The target is the LytTR family transcriptional regulator DNA-binding domain-containing protein from Aquirufa antheringensis.

Target sequence: MFVKDGFLFNRMSLRIKINDILWIKGLGNYSILILKNGRTYTSSRTLKVFELLLKEHGFIRPSKFSLVNLAYVIMPSKTPVSILQLKPTLEKIPVSRRRHAEIANLLLQYNS

Starting nanobody, numbered sequentially along its chain: QVQLQESGGGLVQAGGSLRLSCAVSGSGFIVLAVDWYRQAPGKQRELVASLFSDGSTFYADSVKGRFTITRDNAKNTVYLQMNSLKPEDTAVYYCHALVPLLDLRNGFRFYWGQGTQVTVSS

Predicted structure:
Amino acid sequence: MFVKDGFLFNRMSLRIKINDILWIKGLGNYSILILKNGRTYTSSRTLKVFELLLKEHGFIRPSKFSLVNLAYVIMPSKTPVSILQLKPTLEKIPVSRRRHAEIANLLLQYNS
Amino acid sequence: QVQLQESGGGLVQAGGSLRLSCAVSGSGFIVLAVDWYRQAPGKQRELVASLFSDGSTFYADSVKGRFTITRDNAKNTVYLQMNSLKPEDTAVYYCHALVPLLDLRNGFRFYWGQGTQVTVSS
Repeated sequence: MFVKDGFLFNRMSLRIKINDILWIKGLGNYSILILKNGRTYTSSRTLKVFELLLKEHGFIRPSKFSLVNLAYVIMPSKTPVSILQLKPTLEKIPVSRRRHAEIANLLLQYNS
Repeated sequence: QVQLQESGGGLVQAGGSLRLSCAVSGSGFIVLAVDWYRQAPGKQRELVASLFSDGSTFYADSVKGRFTITRDNAKNTVYLQMNSLKPEDTAVYYCHALVPLLDLRNGFRFYWGQGTQVTVSS
């Protein structure tokens, strides 16, 4: 259940704050929310549903398998941007080839 | 419009300390994250430390235990306290902020400071 600042997992009486989400991994019809503290939660919602819900909260889609919180992206310094590395876990998230230009424009364009 | 201004760099002997400041100016914005990066000559820019909007922090392994990132909300300034400095810490240090770009759509803008030189002599 999406609420103003997060997601409710009613069965576990759990609210996950948007700012705690590091990235979301797509697994077919399921998604795994990966938090900055290393905890994970499985959701029956697809990655596309999360993309729509989080579209105004600083999440980007580097591939069909991942949705990433920009607040945790280590800024790349050169092109092509084929990998996003995340803090604090230092995980490396691939950027699909067809999205290289879009992601590079987003992450490199405001360097003045 | 957001502007970032670094200060506090300089020359210091190994084992010494410096405190860098990143003053954030502008109106009508929320900063989602503030980071410090550094770049030594001929090397790739690397993340040093991050301060998130909830107050949590992240440090690169190379600086963990020696550097501390903090915020003074009254001055709208983020600090990087650098202790036990090593020659390997010599670099230009940049602050960087992620800011929501407008209320129309969920766009973002990244802001960089101009950089401040830190030189650690042995």

All structures and binding changes here are computed predictions, not laboratory measurements.

Problem: Rate L32A: does it help, hurt or leave binding unchanged?

Solution: It is predicted to help, and becomes the running best. Neither leucine nor alanine at this CDR1 position makes steady contact with the target, and elsewhere the binder's F110 loses touch with target Y110. The contacts do not explain the gain.

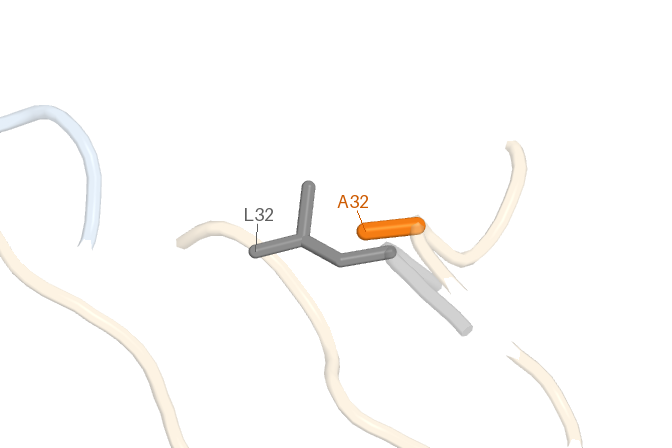
L32A, with no target residue near enough to draw; close-ups show old side chains in gray, new ones in orange and target residues in blue. The close-ups each come from a single predicted structure, whose polar contacts are dashed; the description keeps to bonds found in a majority of the models.

Problem: Is the F52I + F110P variant expected to keep, gain or lose binding?

Solution: It is likely to keep it, and the running best stays. In CDR2, F52 lies against target Y72 and K87, while isoleucine meets A71 and Y72. In CDR3, F110 covers target L70, M75 and L107, while proline only grazes L106. Binder A33 gains contact with target A71, and binder R45 loses its hydrogen bond to the M75 backbone. Gains may offset losses.

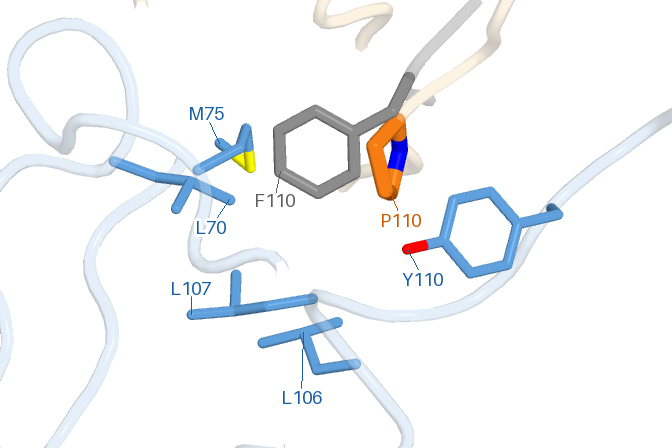
F110P with target L70, M75, L106, L107 and Y110.

Problem: Evaluate the effect of D54Y + F108Q on affinity.

Solution: Predicted affinity falls sharply, and the variant cannot be placed reliably on the target. D54 in CDR2 forms a salt bridge with target K36, despite the like-charged D20 nearby, and F108 in CDR3 rests against target G58. Tyrosine removes the charge and glutamine replaces a greasy ring with a polar group. Either could be responsible.

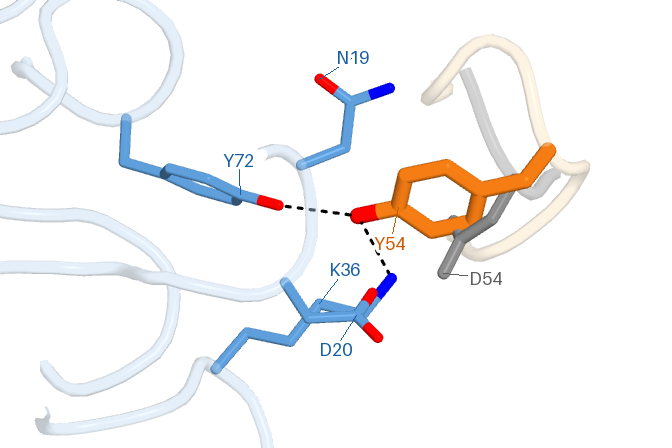
D54Y with target N19, D20, K36 and Y72.

Problem: How does D54E + L98D compare with the running best?

Solution: It is predicted to fall far short, with no dependable binding position. Glutamate keeps the charge that D54 offers target K36 but adds length near target D20. L98 in CDR3 sits against target L70 and A71, a nonpolar surface where aspartate would probably be costly. This step cannot separate the two effects.

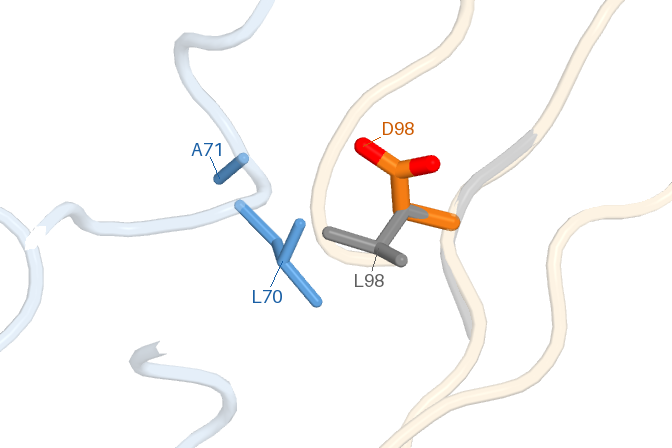
L98D laid onto the earlier design's pose, with target L70 and A71.

Problem: Predict the outcome of D35E on complex formation.

Solution: Complex formation is predicted to be strongly disfavoured. D35 in CDR1 makes a salt bridge with target K87, and with glutamate the model finds no convincing arrangement. Since the charge is unchanged, the likely problem is the extra methylene, which suggests little spare room around this lysine.

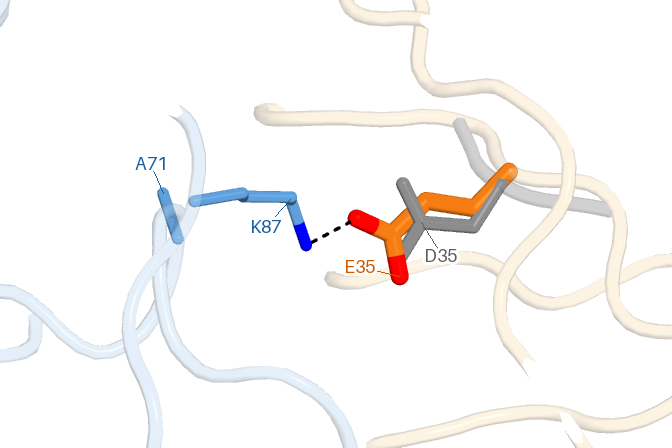
D35E with target A71 and K87.

Problem: Thinking about R105P for the binder. Worth it?

Solution: Not for binding; little change is expected, and it is not kept. Neither arginine nor proline at this CDR3 position touches the target steadily, so there is apparently little to lose.

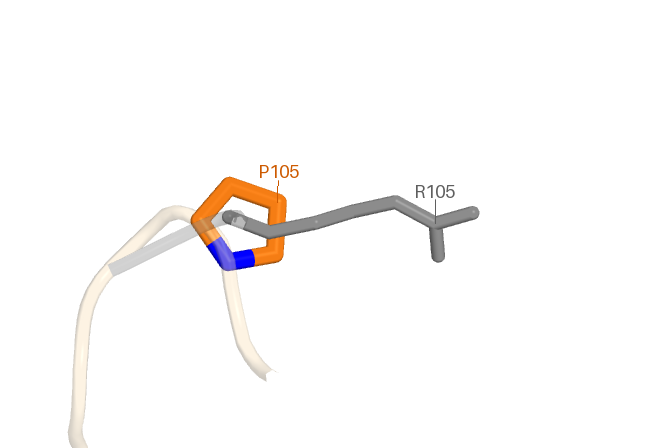
R105P, with no target residue near enough to draw.

Problem: Rate F108I: helpful, harmful or neutral?

Solution: Neutral in the prediction, so phenylalanine stays. Isoleucine preserves the CDR3 contact with target G58 and also reaches L70. A nonpolar side chain seems to serve here without an aromatic ring.

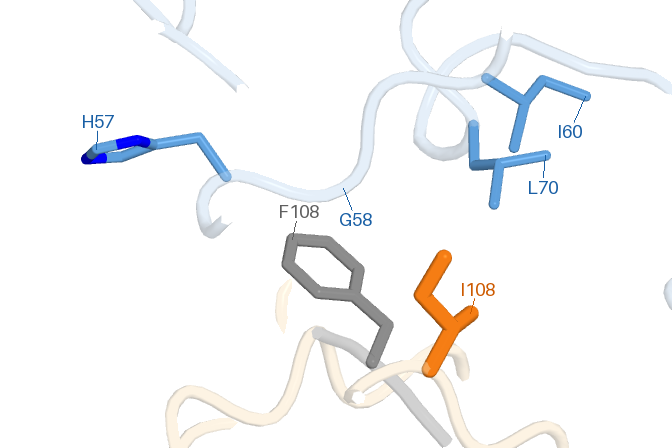
F108I with target H57, G58, I60 and L70.

Problem: Is S50E expected to keep, gain or lose binding?

Solution: It is likely to lose a great deal, and its placement on the target becomes uncertain. S50 in CDR2 nestles against target K87 and hydrogen-bonds to it. Glutamate could in principle pair with that lysine, but it is probably too long for the space, and it adds negative charge where binder D35 already supplies it.

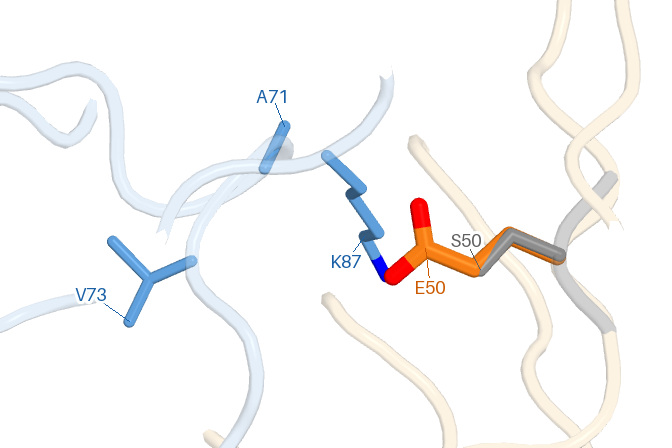
S50E laid onto the earlier design's pose, with target A71, V73 and K87.

Problem: Evaluate the effect of A33V + D103S on affinity.

Solution: Predicted affinity rises greatly, and both substitutions join the running best. In CDR1, A33 only brushes target A71, whereas valine sits firmly against it, plausibly filling a small nonpolar gap. Position 103 in CDR3 has no steady contact either way, but neighbouring L102 now meets target E56, perhaps helped by the removal of a negative charge. Neither substitution can take sole credit.

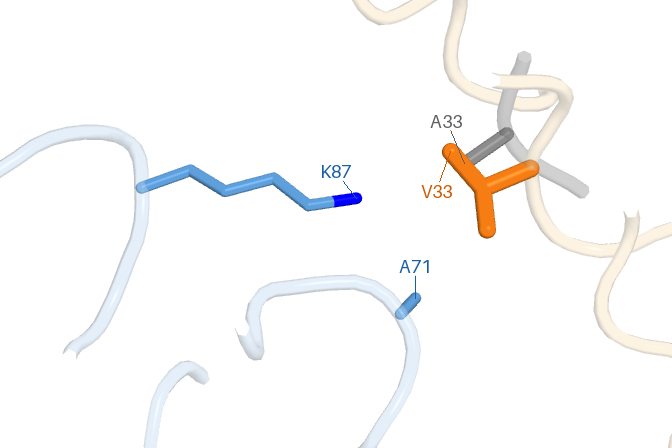
A33V with target A71 and K87.

Problem: How does P100K + N106K compare with the running best?

Solution: It is predicted to outperform it, and the pair is carried forward. Both sites are in CDR3. P100 lies against target H57, while K100 just skims E56; position 106 moves from target L106 to K55. The binder shifts, so that its R105 forms a salt bridge with target E56 and its S50 presses against K87. Binder L102 leaves E56, and F108 leaves target I60 and L70. The gain may reflect this rearrangement, since neither new lysine makes a salt bridge itself.

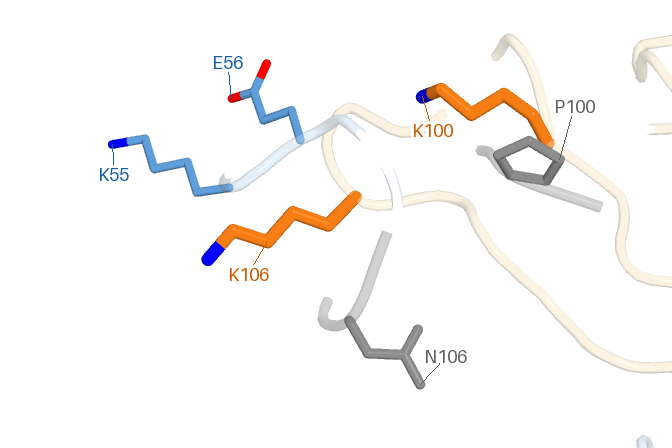
N106K + P100K with target K55 and E56, the old binder laid onto the new pose.

Problem: Predict the outcome of S50Q on complex formation.

Solution: Complex formation is predicted to be heavily disfavoured. Glutamine still touches target K87, but trades serine's hydrogen bond to it for one to the A71 backbone. Binder L47 loses target I74 and binder F52 loses K87, although F108 gains target E56. With both glutamate and uncharged glutamine faring badly, size looks like the shared problem.

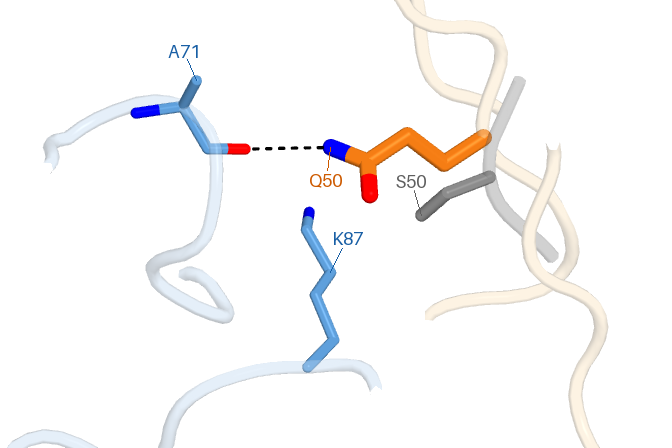
S50Q with target A71 and K87.

Problem: Thinking about F58Y + F110Y. Worth it?

Solution: Not for binding; no real change is expected, and neither is kept. Y58 in CDR2 retains the contacts with target K87 and P88. The binder's Y110 still covers target L70, M75 and L107, adding L106 and a hydrogen bond to the L70 backbone. Binder I30 and V31 reach target V3 and M1, while R45 loses its bond to the M75 backbone. The added hydroxyls appear tolerated, but more contacts need not mean a better design.

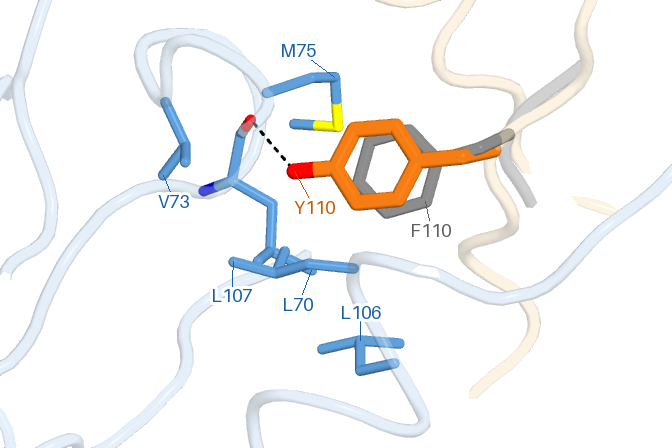
F110Y with target L70, V73, M75, L106 and L107.

Problem: Rate K106R: helpful, harmful or neutral?

Solution: It is predicted to be neutral, and lysine stays. Arginine keeps the CDR3 contact with target K55 and adds E56, but brings its positive charge close to that of K55. These effects may cancel.

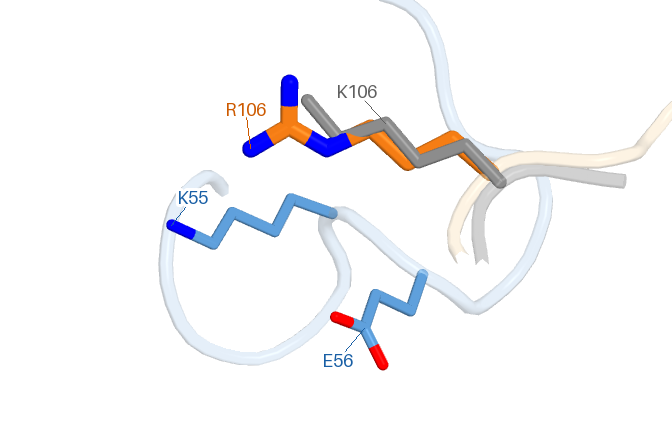
K106R with target K55 and E56.

Problem: Is F58L + L98F expected to keep, gain or lose binding?

Solution: It is likely to lose binding. L58 still touches target K87 and P88, F98 still touches L70 and A71, and binder residues 29 to 31 gain contacts with target M1 and V3. The contacts offer no clear explanation. Losing the flat ring at 58 or adding bulk at 98 could worsen the fit.

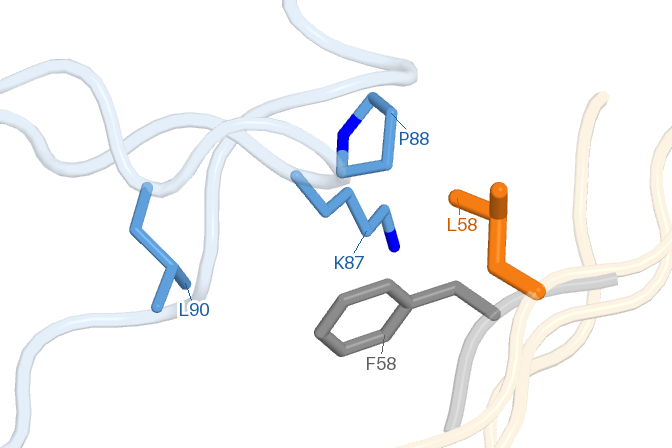
F58L with target K87, P88 and L90.

Problem: Evaluate the effect of R105I on affinity.

Solution: There is no discernible effect on predicted affinity, so arginine stays. Isoleucine remains against target E56 but cannot form the salt bridge. That bridge therefore seems dispensable, and is unlikely by itself to explain the gain from P100K + N106K.

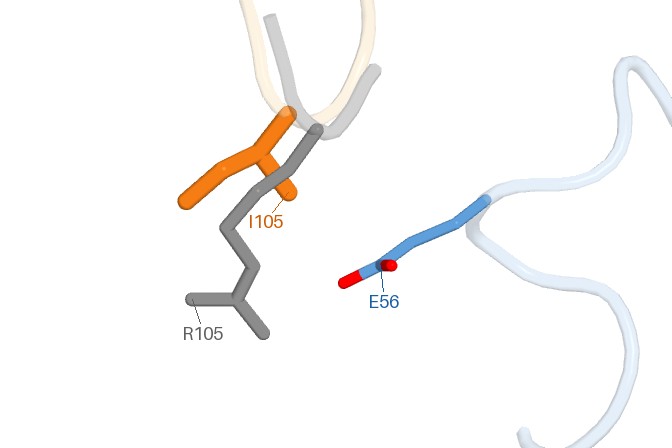
R105I with target E56.

Problem: How does V33R + F52Y compare with the running best?

Solution: It is predicted to fall far short. R33 keeps valine's contact with target A71 and hydrogen-bonds to the L70 and A71 backbones, but puts a positive charge beside target K87. Y52 touches target Y72 and K87 as phenylalanine does, and binder V31 gains target M1. Repulsion and crowding from arginine are plausible causes, though the tyrosine is not tested alone.

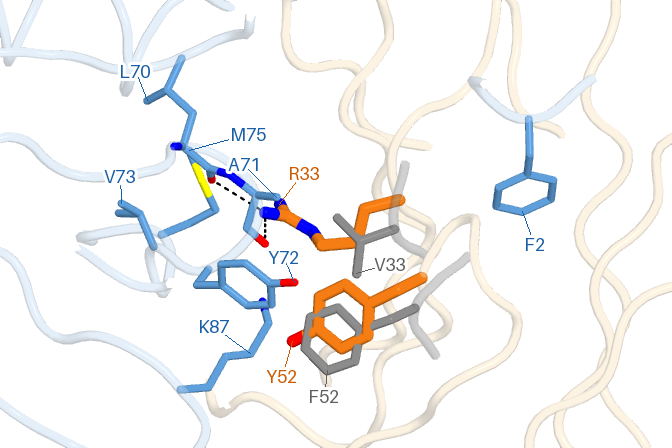
V33R + F52Y with target L70, A71, Y72 and K87 among the surrounding residues.

The best design overall carries L32A + A33V + P100K + D103S + N106K. It is predicted to bind far better than the starting nanobody, and its interface is modelled with confidence.

Final sequence: QVQLQESGGGLVQAGGSLRLSCAVSGSGFIVAVVDWYRQAPGKQRELVASLFSDGSTFYADSVKGRFTITRDNAKNTVYLQMNSLKPEDTAVYYCHALVKLLSLRKGFRFYWGQGTQVTVSS

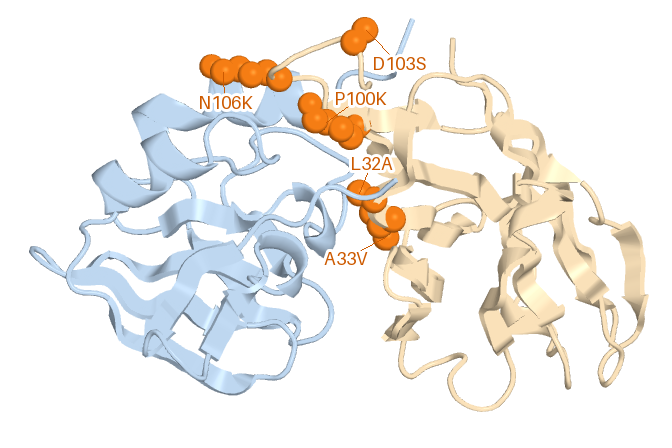
The final complex, with the target pale blue, the binder pale orange and the side chains that differ from the start as orange spheres.

The predictions favour a close fit around target K87, with a short acid at binder position 35 and a small hydroxyl at 50, surrounded by binder L47, F52 and F58. Longer side chains at 35 or 50 are the clearest things to avoid, because they fare badly as single substitutions.

Against target L70 and A71, the favoured design places modest nonpolar side chains, V33 and L98. Variants with charge or extra bulk there do worse, as do those replacing binder D54 opposite target K36, though all of this evidence comes from paired substitutions.

Target M75 is covered by binder Y37, H96, F110 and W112, while binder Y37 and R45 hydrogen-bond to the target backbone there. Of these positions only 110 is varied, and it appears tolerant. So does the CDR3 stretch facing target K55 to G58, where the predictions accept arginine or isoleucine at 105, lysine or arginine at 106, and phenylalanine or isoleucine at 108.